Q: The target is an EF hand protein from Necator americanus: MGDAVADALEQLTAEQIEQFRKYFNMFDKENKGYIKATQVGQILRTMGQAFEERDLKQLIKEFDTDGSGEIEFEEFAAMVANFVVNSEDNEGLEEELREAFRLYDKEGNGYINVSDLRDILRALDENVSEEELDEMIAEIDTDGSGTVDFDEFMEMMSGE

The starting design is an 82-residue minibinder: MRSILEKLKKLLRRLERILNRVSRRNRKKFIALVLAIILYIIIKAFMDESDDPEDKKEAEEIYKHLRKLFRKFIEKMEEERQ

Structure prediction before any mutation:
């Protein structure tokens, strides 16, 4: 995998880069060439991008390549690109899943109970180790019940 | 029934896009895992209920694609463990 900054920038159009520079300049009014890492969250909110502070802190660690707490344009653009692409990847996913399930579930319950998670995961990849299965199940079944229904999955995907 | 197959194909393409950005530390790993499980359940239920051999054959191809994508997911998770 290449440089995370370079990879993120390659996914942007020239129009997106120009738009991101416009937002960057709004916060770099003295034209110093950088903004503070603490300002990135406010810029994202100004752009209307949903994010969690935990994810932002992780990205700041990853993209602030010189560790200064100062974010140059390329680092800022790469960070914002991650949130924009993530938002696009998740946009409408819940609705698409509900539509697919509605066509299958003619009785209109709107959800499925997920049981036997371990057997499902083995069917998807028979070579997966028991350790990997334990990790994946723990990610999904945080209370150890062994069951999760469709509405629970959708609630968990929304982040709350 | 035919509409379900088209929606499943659309969801597979979305899973593939998510996998391009998945990591052990981001929420995309959880989203990819959930999506794969739901796809499996719907595909298997469709294959059990359908009487049309052509629809079953198409569902089997979708299932094979899902398994390839899931293997890609596992490989990415293993690469990051090291």
């Amino acid at each position: 995998m290449g440089d995370a900054v370079a990879d993120a920038l390659e996914q942007l159009t020239a129009e997106q880069i120009e738009q991101f520079r416009k937002y960057f300049n709004m916060f770099d009014k003295e034209n110093k060439g950088y903004i503070k890492a603490t300002q990135v969250g406010q810029i994202l909110r100004t752009m209307g991008q949903a994010f969690e502070e935990r994810d932002l802190k992780q990205l700041i660690k990853e993209f602030d390549t010189d560790g200064s707490g100062e974010i140059e344009f390329e680092e800022f653009a790469a960070m914002v690109a991650n949130f924009v692409v993530n938002s696009e990847d998740n946009e409408g996913l819940e609705e698409e899943l509900r539509e697919a399930f509605r066509l299958y579930d003619k009785e209109g319950n709107g959800y499925i109970n997920v049981s036997d998670l371990r057997d499902i995961l083995r069917a998807l990849d028979e070579n997966v180790s028991e350790e990997e299965l334990d990790e994946m199940i723990a990610e999904i079944d945080t209370d150890g019940s062994g069951t999760v229904d469709f509405d629970e999955f959708m609630e968990m995907m929304s982040g709350e | 029934m035919r509409s379900i197959l088209e929606k499943l194909k659309k969801l597979l393409r979305r899973l593939e896009r998510i996998l391009n950005r998945v990591s052990r530390r981001n929420r995309k790993k959880f989203i990819a895992l959930v999506l794969a499980i739901i796809l499996y359940i719907i595909i298997k239920a469709f294959m059990d209920e359908s009487d049309d051999p052509e629809d079953k054959k198409e569902a089997e191809e979708i299932y094979k694609h899902l398994r390839k994508l899931f293997r890609k997911f596992i490989e990415k998770m293993e690469e990051e463990r090291q």

How does it sit?

A: Its second helix lays Leu33, Val34, Ile37 and Ile41 against a hydrophobic target surface that includes Leu117, Ile120, Met136 and Phe153. The flanking helices add greasy contacts and salt bridges to the target's acidic residues. All structures and binding changes here are computed, not measured.

Q: The binder's Ile31 touches target Met157, and its Arg67 hydrogen-bonds to the backbone of Ala123 and Leu124. Could I31W with R67M wreck binding?

A: Yes, predicted binding is far worse, and no reliable pose emerges. Tryptophan may be too bulky, and methionine cannot make those hydrogen bonds, but either change could be responsible.

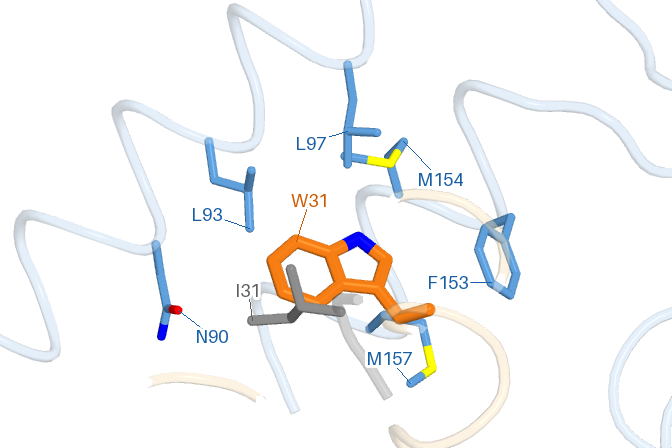
I31W near target Asn90, Leu93 and Met157, with the old side chain gray, the new one orange and target residues blue, as in all close-ups. Here and below, any dashes link polar atoms that lie close in one sampled model; the text follows the consensus of the predictions, so the two can differ.

Q: Binder Arg14 pairs with target Glu96, touches Leu93 and hydrogen-bonds to the backbone of Asp89 and Glu91. Is R14N a good idea?

A: A bad one: predicted affinity plunges, leaving no trustworthy pose. Asparagine probably lacks the reach and charge this acidic patch needs.

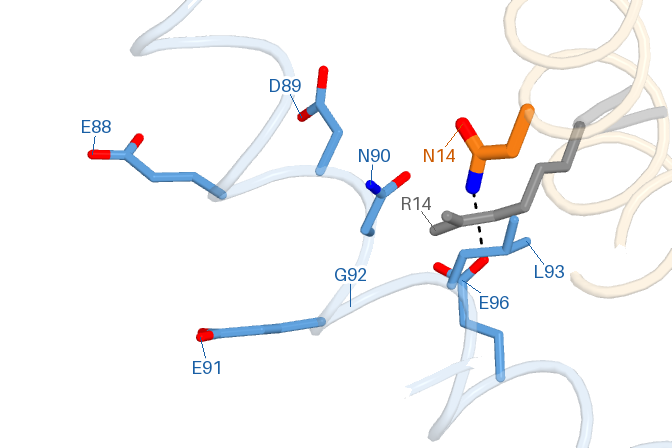
R14N near target Asp89, Glu91, Leu93 and Glu96.

Q: Back to binder Ile31, against target Met157. Gain, loss or no change from I31Q?

A: A predicted gain. Gln31 keeps that contact and hydrogen-bonds to Met157's backbone and to target Asn90, while the pose shifts. The spot seems to suit a slim side chain with a polar tip. This becomes the parent sequence.

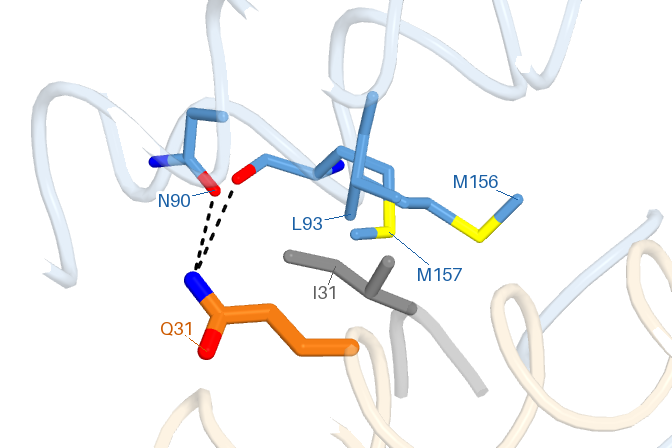
I31Q near target Asn90 and Met157.

Q: Binder Phe73 only grazes target Met136, while Arg81 pairs with target Glu131, Glu132 and Glu135. Would F73R with R81D bind more strongly or weakly?

A: Much more weakly, by prediction. The pose moves, Arg73 still only grazes Met136, and Asp81 has no lasting contact. The glutamates may repel aspartate, though Arg73 could also be to blame.

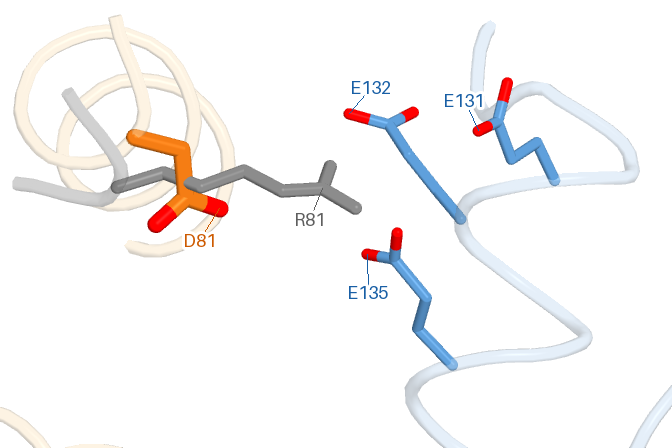
R81D near target Glu131, Glu132 and Glu135.

Q: Binder Leu33 rests on target Met136 and Ile140, and Ile37 on Leu117 and Ile120. Should L33Q with I37L worry me?

A: Yes, binding is predicted to worsen sharply, with no dependable pose. Glutamine brings polarity to a greasy patch and leucine alters the shape; their effects can't be separated.

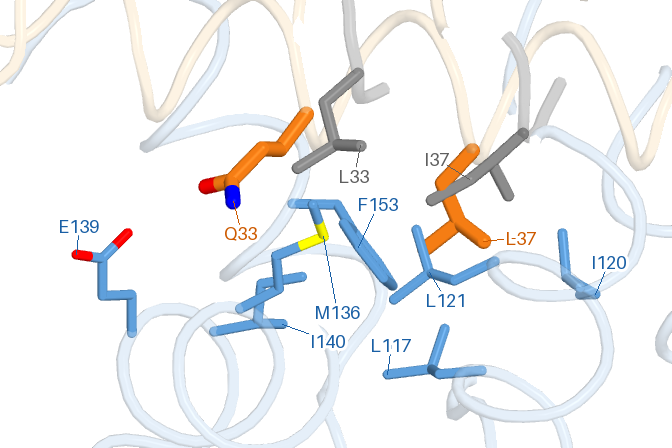
L33Q and I37L near target Leu117, Ile120, Met136 and Ile140.

Q: Binder Phe73 again, just brushing target Met136. F73K alone: good idea or bad?

A: Bad; modelled binding drops steeply. Lys73 makes no stable contact, the pose shifts, and binder Arg24 loses target Glu135. So slight an original contact hardly explains this. Perhaps a charge here unsettles the binder's own packing, which would also fit F73R.

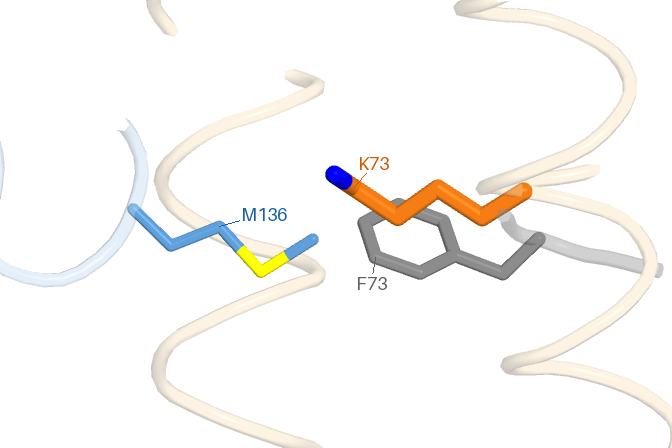
F73K near target Met136.

Q: Binder Phe70 nestles against target Leu121, Leu124, Asp125 and Met136. Gain, loss or no change from F70W?

A: A large predicted loss. Trp70 touches the same residues, but elsewhere binder Arg24, Phe30 and Ile41 lose Glu135, Met156 and Ala100, respectively. The bigger ring may keep the binder from seating fully.

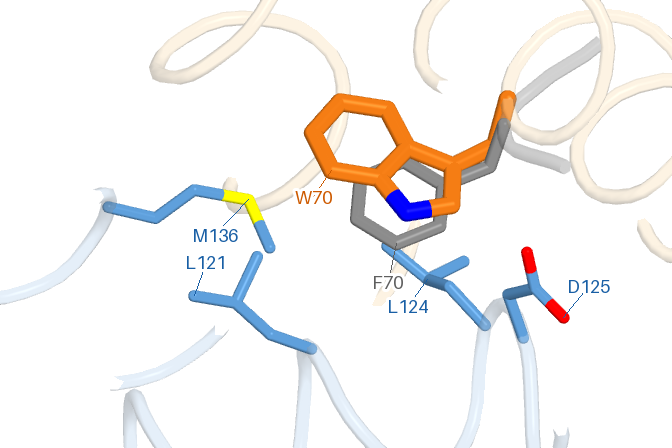
F70W near target Leu121, Leu124, Asp125 and Met136.

Q: Binder Ile41 contacts target Ala100, Tyr104 and Ile120. Would I41V give a stronger or weaker binder?

A: Weaker, the prediction says. Val41 retains only Tyr104, so it is probably too short to fill the space.

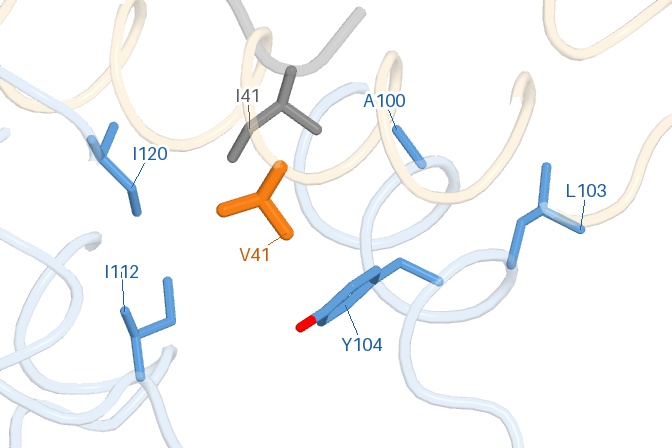
I41V near target Ala100, Tyr104 and Ile120.

Q: Take that same Ile41, plus binder Arg21, which pairs with target Glu62. Might R21Q with I41F damage binding?

A: Yes, badly, according to the model. Gln21 gives up the salt bridge and just skims target Asn82. Phe41 keeps Tyr104 and Ile120 but trades Ala100 for Ile112. The lost charge, the larger ring or both may matter.

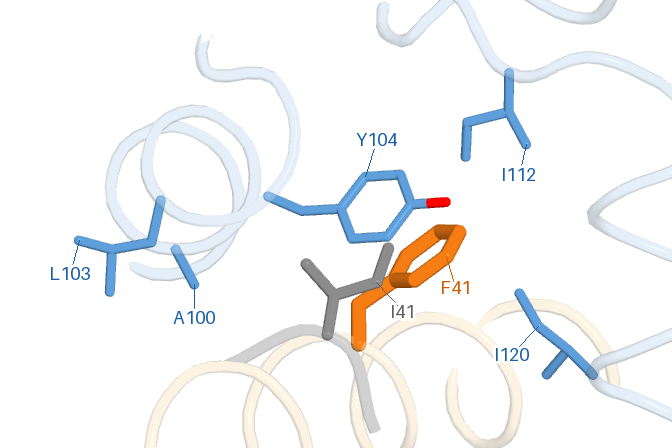
I41F near target Ala100, Tyr104, Ile112 and Ile120.

Q: Binder Lys7 pairs with target Glu96 and Glu99, and Ile42 touches Ala100 and Leu103. Is K7R with I42K a good idea?

A: Yes, predicted affinity rises. Arg7 keeps the salt bridges. Lys42 also pairs with those glutamates, hydrogen-bonds to Glu96's backbone and still touches Ala100. Its greasy stem and charged tip plausibly suit this border, although neither change appears alone. Both enter the parent sequence.

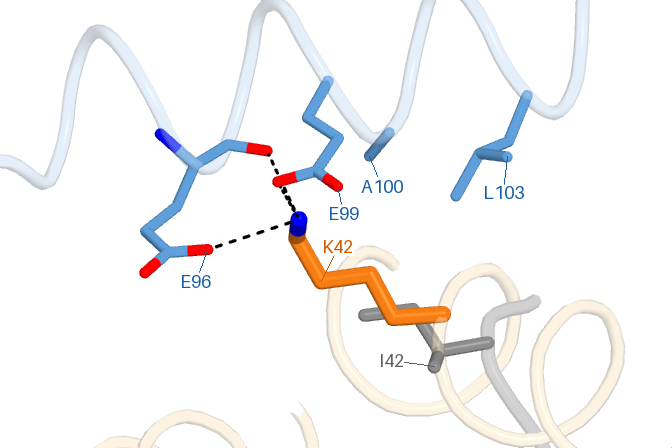
I42K near target Glu96, Glu99, Ala100 and Leu103.

Q: Binder Phe73 is marginal to target Met136, and binder Glu78 sits near the like-charged target Glu132. Gain, loss or no change from F73L with E78R?

A: Essentially no change is predicted. Arg78 pairs with Glu132, but binder Arg24 and Lys29 lose their salt bridges, perhaps cancelling the benefit. Leu73 has no persistent target contact yet seems tolerated, consistent with a hydrophobic role within the binder. Neither is kept.

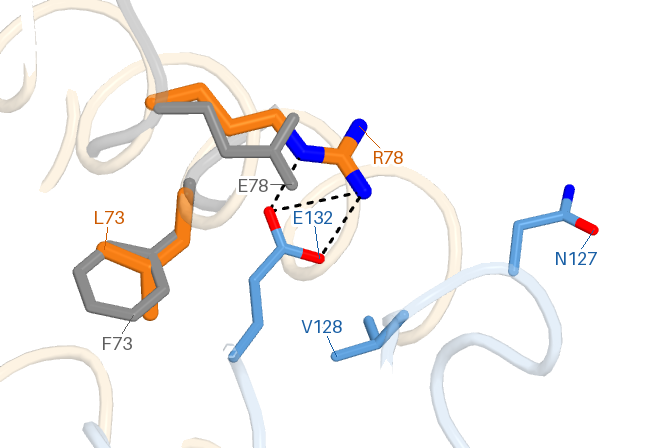
E78R and F73L near target Val128 and Glu132, with the old binder laid onto the new pose.

Q: Binder Met1 has no regular target contact, and Phe30 lies on target Glu139 and Met156. Stronger or weaker with M1S and F30R?

A: Stronger, as modelled. Ser1 remains uninvolved. Arg30 keeps Met156 and hydrogen-bonds to Glu139's backbone, while binder Lys29 and Leu33 settle against Glu139. Arginine may suit this acidic edge, though the pairing leaves credit uncertain. Both join the parent sequence.

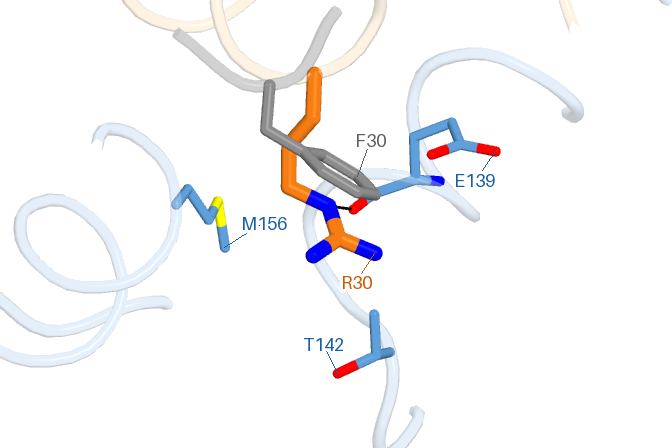
F30R near target Glu139, Thr142 and Met156.

Q: Binder Ile74 touches target Val128 and Met136, and Glu78 is still near target Glu132. Should I worry about I74L with E78H?

A: No, predicted binding stays about level. Leu74 keeps those contacts and adds Asp125; His78 engages nothing consistently. Removing the like charge apparently buys little, and the parent sequence stands.

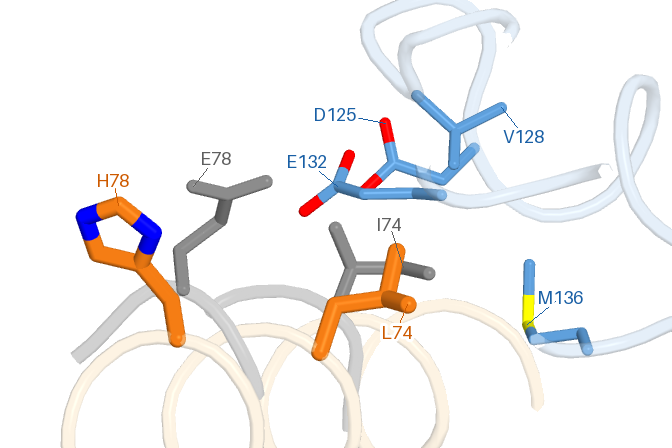
I74L and E78H near target Asp125, Val128, Glu132 and Met136.

Q: Binder Pro53 has no firm target contact, and Ile74 meets target Val128 and Met136. P53E with I74V: good idea or bad?

A: Neither; computed binding holds steady. Glu53 also stays clear, and Val74 keeps only Val128, suggesting its Met136 contact is dispensable. Neither carries forward.

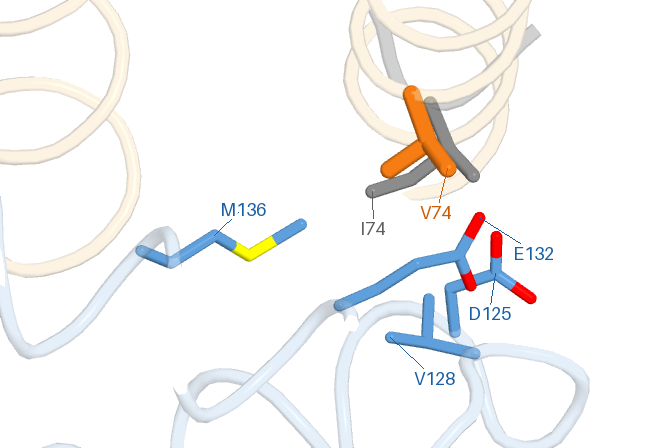
I74V near target Val128 and Met136.

Q: And I74Y, replacing that same isoleucine on target Val128 and Met136: gain, loss or no change?

A: No real change is expected, so it isn't adopted. Tyr74 touches Val128 and hydrogen-bonds to Glu132, while binder Arg14 loses target Asp89. The position appears to accept varied sizes.

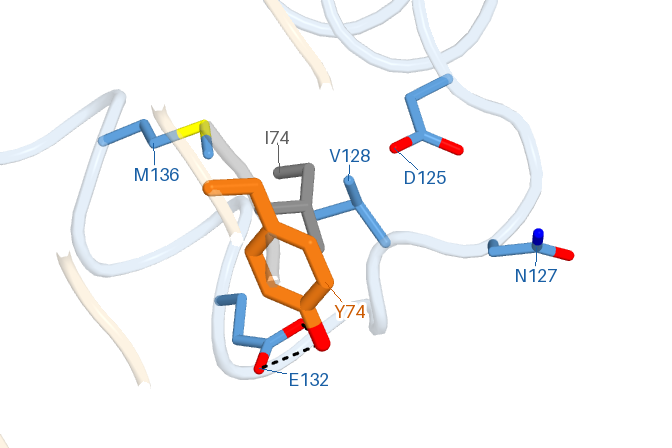
I74Y near target Val128, Glu132 and Met136.

Q: Which design is best overall?

A: The one carrying M1S, K7R, F30R, I31Q and I42K, predicted to bind far better than the start, with a confidently modelled interface: SRSILERLKKLLRRLERILNRVSRRNRKKRQALVLAIILYIKIKAFMDESDDPEDKKEAEEIYKHLRKLFRKFIEKMEEERQ

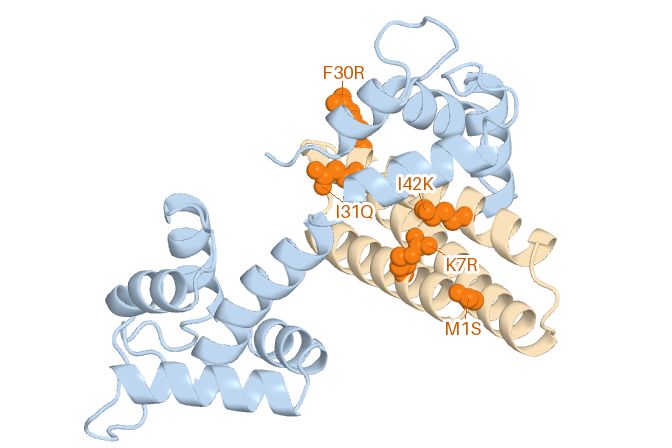
The final complex, with the target pale blue, the binder pale orange and side chains that differ from the start as orange spheres.

Q: What does this target want from a binder?

A: The predictions favor a well-fitted hydrophobic center: binder Leu33, Val34, Ile37, Ile41 and Phe70 against the target surface around Ile120, Leu121, Met136 and Phe153. At the rim they favor long, polar-tipped side chains: Gln31 by target Met157, Arg14 by Asp89 and, on evidence from paired changes, Arg7 and Lys42 by Glu96 and Glu99, and Arg30 by Glu139. Binder positions 74 and 78 look permissive.

They argue against shortening binder Arg14 or Ile41, enlarging Phe70, or putting a positive charge at 73. Less certainly, they disfavor a polar residue at 33, bulky rings at 31 or 41, and an acid at 81.